A tryptophan sits on a helix of the DUF952 domain-containing protein from Litorimonas, at a site it shares with a tyrosine and a lysine from a nearby strand. Here a minibinder of 73 residues is edited against that surface. All the structures and outcomes that follow are computed predictions, and none comes from an experiment.

Target sequence: MSEIKIAYKILTQAEWGEFIQEMEFEGTELDFEDGFIHMSAEDQVQETLHTHFTGGGTLVIVKLSLERPELDIKWEESRNGEKFPHAYSKLTMDDVLSYRKLLPDRNGRYVFEVN

Starting binder: MKTRKEQMIDFFEERLKTSGLTDEQSKTLIAKGAELFDLFSKFIRSLTSDADFYMFINDMFDAIALDIREAAQ

A model of the two together, with the target as the first chain:
């Protein structure tokens, strides 16, 4: 069982709407290409935002519980050898603990604050 | 006193006044919203503030409306 019980998924508003409508989330386009759902631990969210989401619009940061036994979570090395939580199963709305919207600053950058 | 589901429906009906959806599309949106509300009741009950509740309800409206508009193309 993983020590870390919380992960975050960064979505566009359209992707969040699709998740709500379908009640399940099978992944973004990149997630399908890679074969698993990319997620971030709490301390990885800011760098993920900085690296991959500059210049976008409003994002939705979804806080997820990893406790459901049907989730197939693997902590695997990705960029720079750092391990990231990957889901090899779909997520459901029962996995969602909360979410918030993040607007970019004037430079197109996002600041993620825990709490 | 209105329930959270009744509050959602009132919110949806107000949003529909300026949505540009047809009467049939509006009826579909209300029905889908009620269905999703029942299916998401655990998550919705966890939203203790009005702000969080209406943020989610507004996102539900937008998602359903987008789906309806795309289906009409």
């Amino acid at each position: 069982m993983s020590e870390i019980k919380i992960a975050y998924k960064i979505l566009t508003q359209a992707e969040w709407g699709e998740f709500i409508q379908e009640m399940e989330f099978e992944g973004t386009e990149l997630d399908f290409e890679d074969g698993f759902i990319h997620m971030s631990a709490e301390d990885q969210v800011q760098e993920t935002l900085h690296t991959h989401f500059t210049g976008g619009g409003t994002l939705v940061i979804v806080k997820l519980s990893l406790e459901r036994p049907e989730l197939d979570i693997k902590w695997e090395e990705s960029r720079n050898g750092e391990k990231f939580p990957h889901a090899y199963s779909k997520l459901t709305m029962d996995d969602v603990l909360s979410y918030r919207k993040l607007l970019p600053d004037r430079n197109g950058r996002y600041v993620f604050e825990v709490n | 006193m209105k329930t959270r589901k009744e509050q959602m429906i009132d919110f949806f009906e107000e949003r529909l006044k300026t949505s540009g959806l047809t009467d049939e599309q509006s009826k579909t949106l209300i029905a889908k919203g009620a269905e999703l509300f029942d299916l998401f009741s655990k998550f919705i009950r966890s939203l203790t503030s009005d702000a969080d509740f209406y943020m989610f309800i507004n996102d539900m409206f937008d998602a359903i409306a987008l789906d309806i508009r795309e289906a009409a193309q």

The binder meets the target with its second and third helices. Binder residues discussed here are numbered from 32 to 67, while those from 13 to 23 and from 93 to 101 belong to the target. Each variant is made from, and compared with, the best design so far, called the parent.

## Arginine at 56

In helix 3, the binder's F56 rests against target W16, I20, M93 and Y99. What does F56→R do? Predicted affinity is far lower, and no reliable bound arrangement emerges. The likely problem is a charge placed among largely nonpolar side chains.

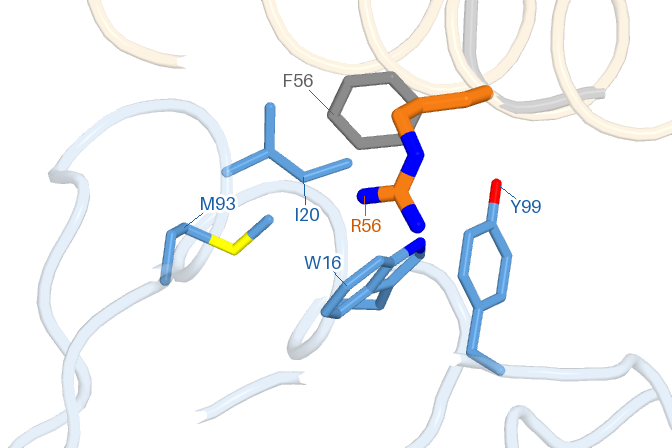
F56→R laid onto the parent's pose, with the old side chain gray, the new one orange, and target W16, I20, M93 and Y99 blue. These views use one predicted model apiece and draw its polar contacts as dashes; the text goes by what most predictions agree on, which may be fewer bonds.

## Methionine at 59

One turn along, D59 hydrogen-bonds to target W16 and Y99 and forms a salt bridge with K101. How does D59→M fare? It underperforms badly in silico, leaving the binder's placement uncertain. Methionine has no carboxylate to serve those partners, which probably explains the loss.

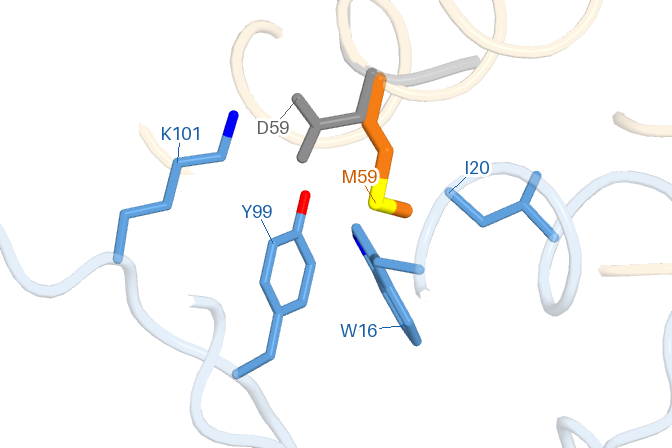
D59→M laid onto the parent's pose, beside target W16, I20, Y99 and K101.

## Glutamine at 39

L39, in helix 2, leans on M23 in a target loop. What comes of L39→Q? Predicted affinity is much higher, and this variant becomes the parent. Glutamine still touches M23, while binder L36 picks up packing against target Q21 and D67 loses it. These modest shifts do not explain so large a gain.

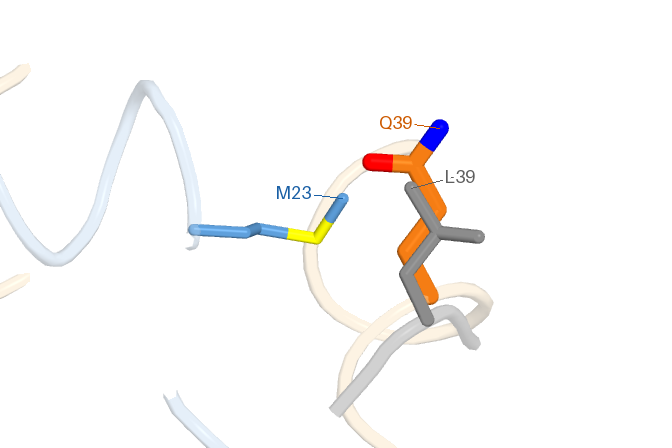
L39→Q next to target M23.

## Exchanging glutamine and methionine

Q39 touches target M23, and M55 in helix 3 lies against Y99 with a backbone hydrogen bond to it. What about Q39→M with M55→Q? The pair is expected to hurt. Both positions keep their contacts, so the cause is unclear, though a nonpolar residue at 39 may undo the previous gain.

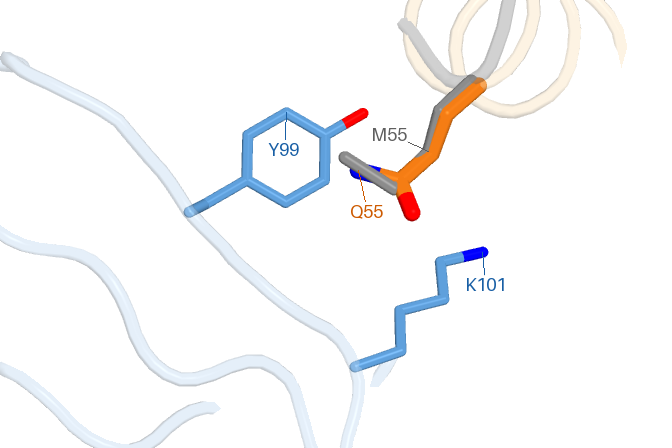
M55→Q near target Y99 and K101.

## Positions 40, 55 and 63

F40 covers target I20, M23 and M93, M55 meets Y99, and A63 sits against G17 and Q21. How do F40→N, M55→E and A63→Y work together? The modelled interface deteriorates sharply. N40 loses I20, E55 only grazes Y99 and K101, and D59 loses its hydrogen bond to W16. Y63 reaches the backbone of target Q13, but its bulk may wedge the helices apart.

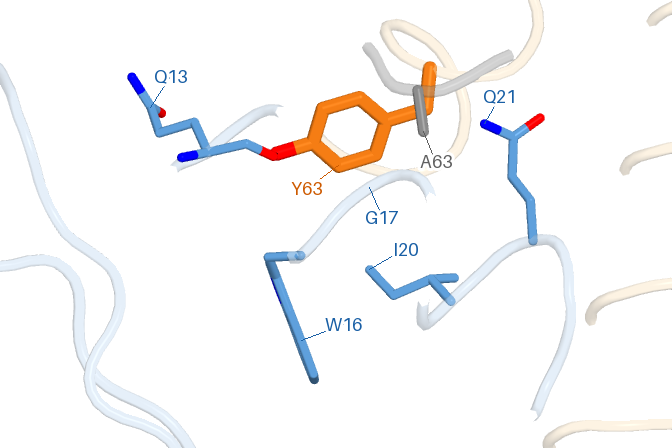
A63→Y alongside target Q13, W16, G17, I20 and Q21.

## Two edits in helix 2

Q39 contacts target M23, while F43 rests on M93 and V96. What follows from Q39→Y and F43→V? The combination is predicted to be strongly deleterious. Y39 keeps M23, but V43 loses M93, and M55 gives up its backbone bond to Y99. New bonds from binder K42 and S46 to the target backbone apparently cannot compensate. Valine may be too short for this patch.

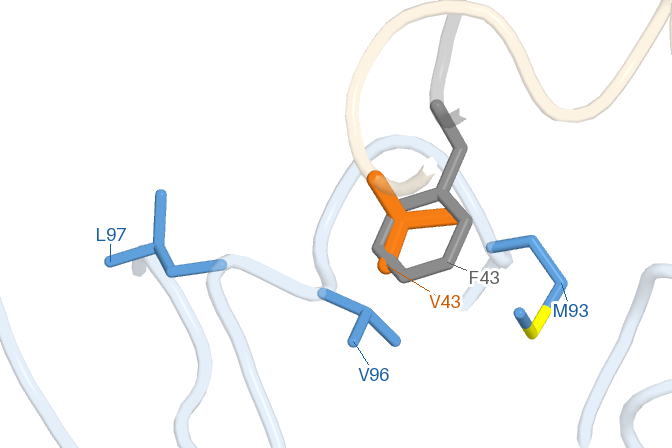
F43→V with target M93, V96 and L97.

## Isoleucine at 43, glutamine at 59

F43 lies on target M93 and V96, and D59 links W16, Y99 and K101. Can F43→I and D59→Q do those jobs? Predicted affinity is far lower, with no dependable model of the complex. An amide can hydrogen-bond but cannot form a salt bridge, a plausible cost alongside the missing ring at 43.

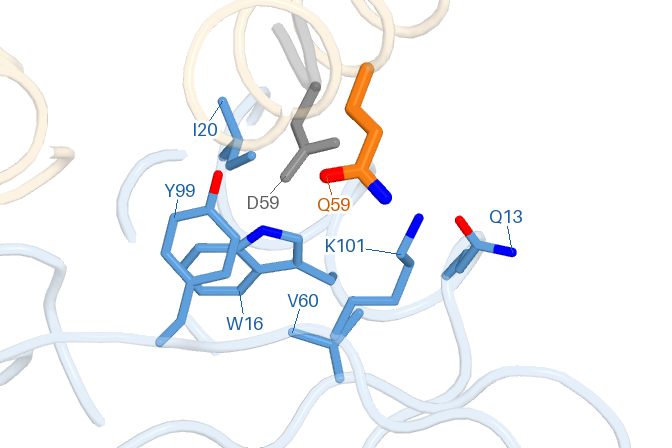
D59→Q among target residues including W16, I20, Y99 and K101.

## Positions 36, 43 and 59

L36 touches target Q21, F43 meets M93 and V96, and D59 engages W16, Y99 and K101. What happens with L36→H, F43→Y and D59→E? The variant underperforms by a wide margin in silico, and its docking is unresolved. Glutamate keeps the charge but may be too long, although either other edit could be responsible.

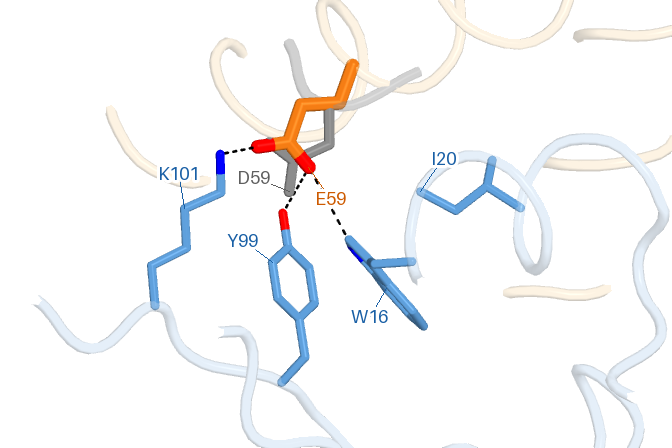
D59→E facing target W16, I20, Y99 and K101.

## Alanine at 59

What if D59→A alone trims the side chain that bonds to target W16, Y99 and K101? This is expected to hurt greatly, and the binder finds no convincing position. Since small alanine and long methionine both fare poorly, the missing carboxylate is a likelier cause than crowding.

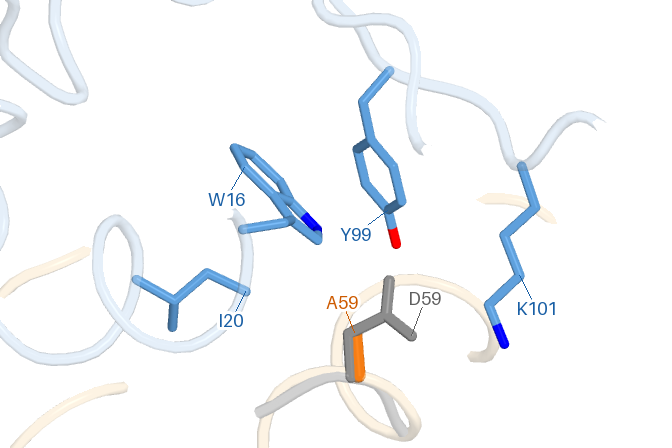
D59→A beside target W16, I20, Y99 and K101.

## Positions 36, 55 and 60

Binder L36, M55 and M60 touch target Q21, Y99 and I20, respectively. Where do L36→N, M55→L and M60→H lead? The modelled interface deteriorates markedly. L55 and H60 retain their partners, but N36 only brushes Q21, and the unedited F56 loses W16. That indirect loss may matter, though no single edit can be blamed.

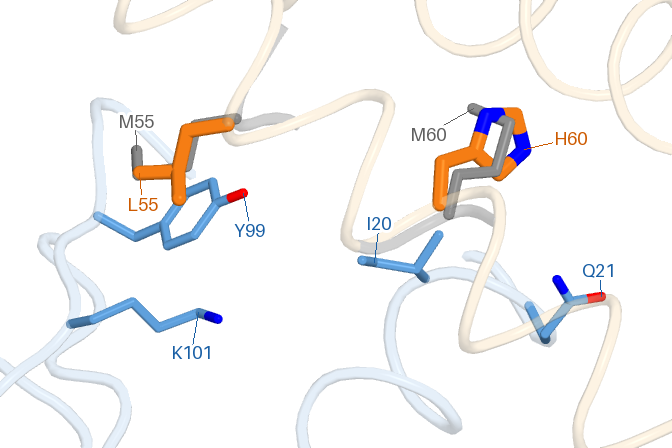
M55→L and M60→H with target I20, Q21, Y99 and K101.

## Tryptophan at 56

F56 nestles among target W16, I20, M93 and Y99. How does the larger ring of F56→W compare? Predicted affinity is lower. Tryptophan reaches the same residues, and D67 regains packing on Q21, but the backbone hydrogen bond from 56 to Y99 disappears. The extra bulk may nudge helix 3 out of place.

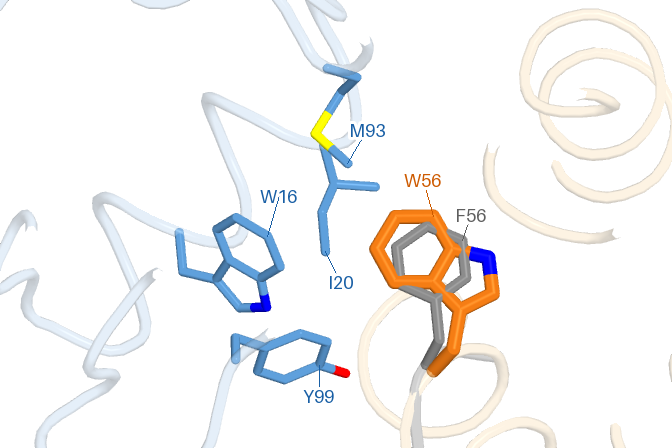
F56→W amid target W16, I20, M93 and Y99.

## Asparagine at 64, arginine at 67

Farther along helix 3, I64 hardly reaches target Q21, while D67 hydrogen-bonds to it. What do I64→N and D67→R bring? The variant outperforms the parent in silico, and both edits carry forward. N64 now bonds to Q21, and R67 lies against Q21 while forming a salt bridge with target E22. Binder L36 shifts to M23, and A63 loses its backbone bond to Q21. A positive charge plausibly suits this acidic edge.

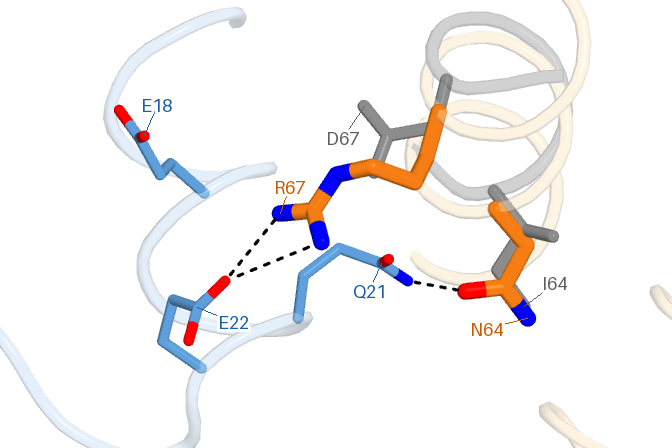
D67→R and I64→N opposite target E18, Q21 and E22.

## Positions 32, 40 and 56

K32 skims target Q21, F40 covers I20, M23 and M93, and F56 meets W16, I20, M93 and Y99. What is the net effect of K32→R, F40→E and F56→L? It is predicted to be about neutral, so the parent stays. E40 loses I20 and L56 keeps only Y99, but R32 bonds to the backbone of Q21, and L36 and F43 add contacts. Gains may be offsetting losses.

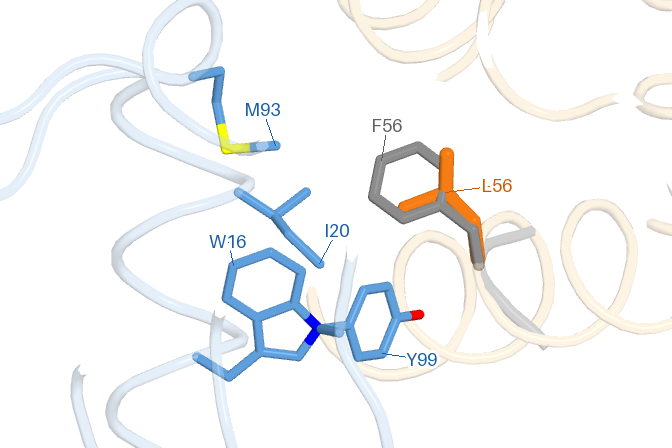
F56→L with target W16, I20, M93 and Y99.

## Positions 36, 40 and 64

L36 touches target M23, F40 spans I20, M23 and M93, and N64 bonds to Q21. How about L36→S, F40→N and N64→H? The modelled interface improves, making this the new parent. S36 has no lasting contact, N40 bonds to the backbone of I20 while keeping M23, and H64 both bonds to and rests on Q21. These additions may outweigh the lost nonpolar contact. F40→N also appears in an earlier, much poorer variant, so its companions seem to matter.

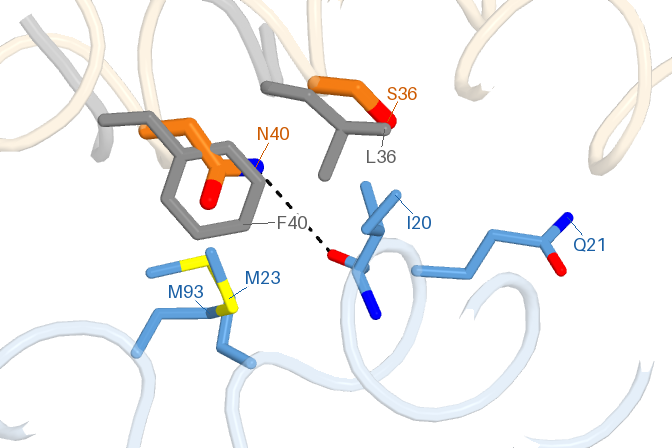
F40→N and L36→S near target I20, Q21, M23 and M93.

## Positions 43, 55 and 67

In this parent, F43 touches target M93, V96 and Y99, M55 meets Y99, and R67 pairs with both E18 and E22. What do F43→I, M55→Y and R67→F produce? Predicted affinity is much lower, and the complex cannot be modelled with confidence. Removing both the ring at 43 and the charge at 67 is a likely cause, though tyrosine at 55 could contribute.

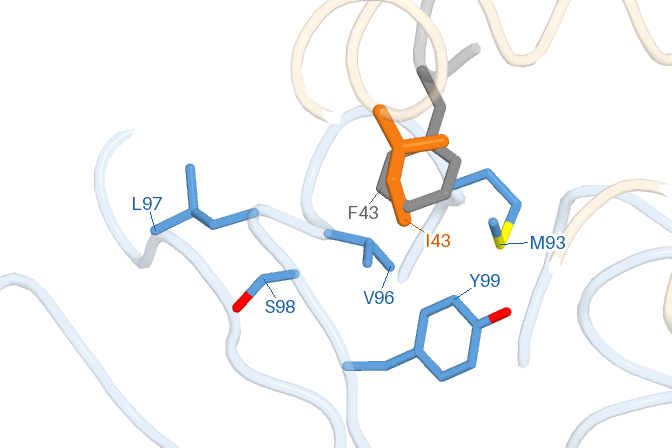
F43→I beside target M93, V96, L97, S98 and Y99.

## Positions 42, 55 and 56

K42 grazes target D94, M55 lies on Y99, and F56 contacts W16, I20, M93 and Y99. How do K42→N, M55→L and F56→V fare? Together they are predicted to be highly deleterious. N42 remains marginal and L55 adds K101, but V56 reaches only Y99. Valine probably leaves the nonpolar patch underfilled, despite contacts gained elsewhere.

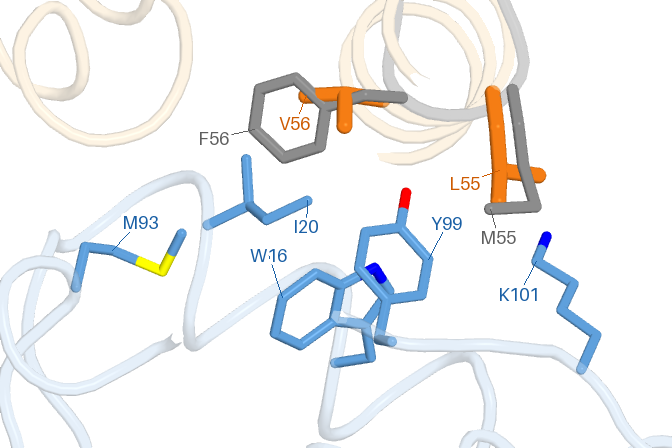
F56→V and M55→L with target W16, I20, M93, Y99 and K101.

## Positions 42, 56 and 67

With K42 near target D94, F56 in the patch around W16, and R67 paired with E18 and E22, what do K42→R, F56→L and R67→E change? The variant underperforms severely in silico. R42 gains a salt bridge to D94, but L56 loses W16 and M93, and E67 bonds only to Q21. Because F56→L also occurs in a neutral variant, placing an acid near the target's glutamates is a reasonable suspect.

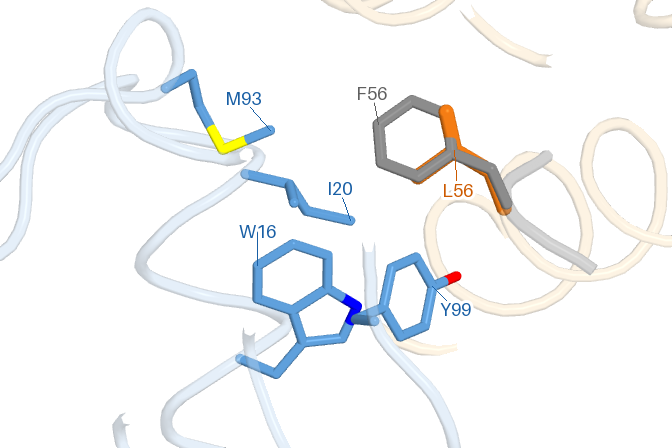
F56→L shown against target W16, I20, M93 and Y99.

## Positions 40, 56 and 63

N40 bonds to the backbone of target I20, F56 sits among W16, I20, M93 and Y99, and A63 meets G17 and Q21. What results from N40→L, F56→I and A63→G? The set is expected to hurt substantially, and it yields no trustworthy pose. A lost side-chain hydrogen bond, a missing ring and glycine's tendency to loosen helices could all contribute.

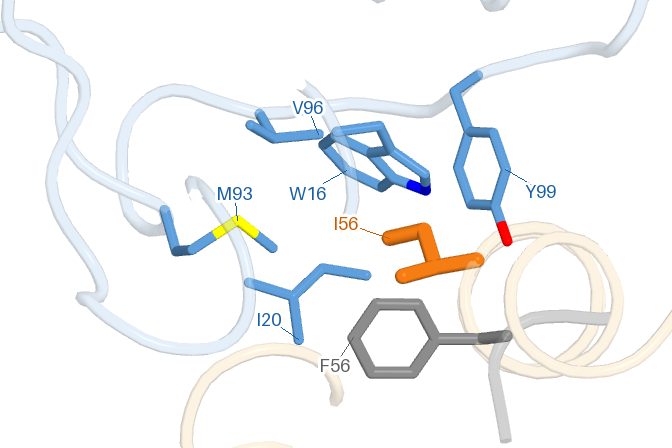
F56→I laid onto the parent's pose, with target W16, I20, M93, V96 and Y99.

## Tyrosine at 67

R67 lies along target Q21 and forms salt bridges with E18 and E22. What does R67→Y do on its own? Predicted affinity is lower. Tyrosine makes neither salt bridge and scarcely meets Q21, supporting the idea that positive charge is useful here.

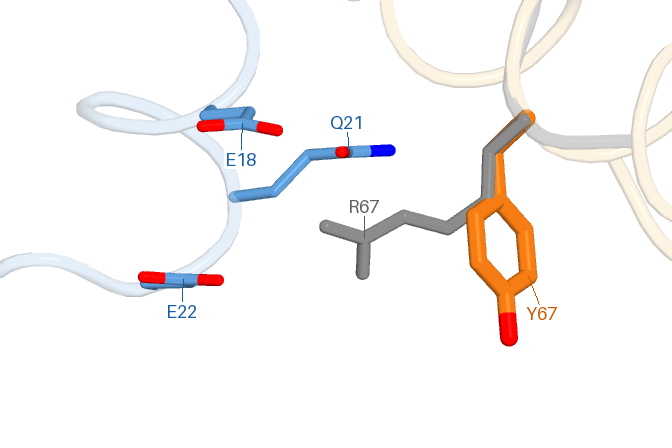
R67→Y near target E18, Q21 and E22.

## What the predictions favor

The best design carries L36→S, L39→Q, F40→N, I64→H and D67→R. Its predicted affinity is far higher than that of the starting binder, and its interface is modelled with confidence.

Final binder: MKTRKEQMIDFFEERLKTSGLTDEQSKTLIAKGAESFDQNSKFIRSLTSDADFYMFINDMFDAHALRIREAAQ

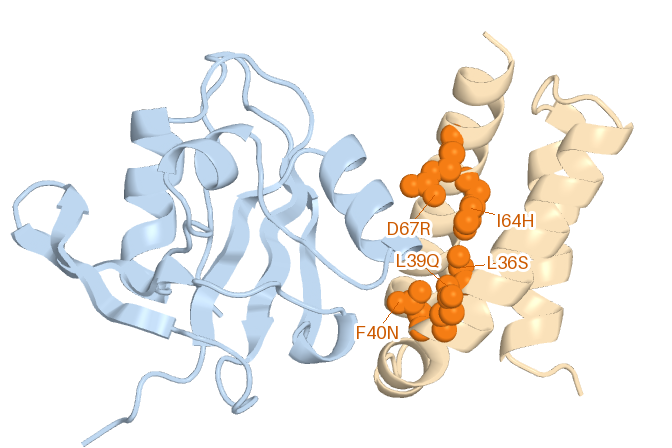
The whole final complex, with the target pale blue, the binder pale orange, and side chains that differ from the start as orange spheres.

At the center, the predictions favor aspartate at binder position 59, linking target W16, Y99 and K101, and phenylalanine at 56, against W16, I20, M93 and Y99. Every variant that replaces D59 fares far worse. The same holds for F43, which covers target M93, V96 and Y99, although it is never edited alone. M55 against Y99 and a small A63 opposite G17 also look worth keeping, again on evidence from combined edits.

Around that center, the predictions favor polar side chains. Glutamine at 39, beside target M23, has the clearest support. Asparagine at 40, bonding to the backbone of I20, and histidine at 64, bonding to Q21, are favored as a group with serine at 36. Arginine at 67 complements target E18 and E22. The changes to avoid, by these predictions, are replacing the aspartate at 59, putting a positive charge or a larger ring at 56, shrinking the phenylalanines at 43 or 56 without compensation, and giving up the positive charge at 67.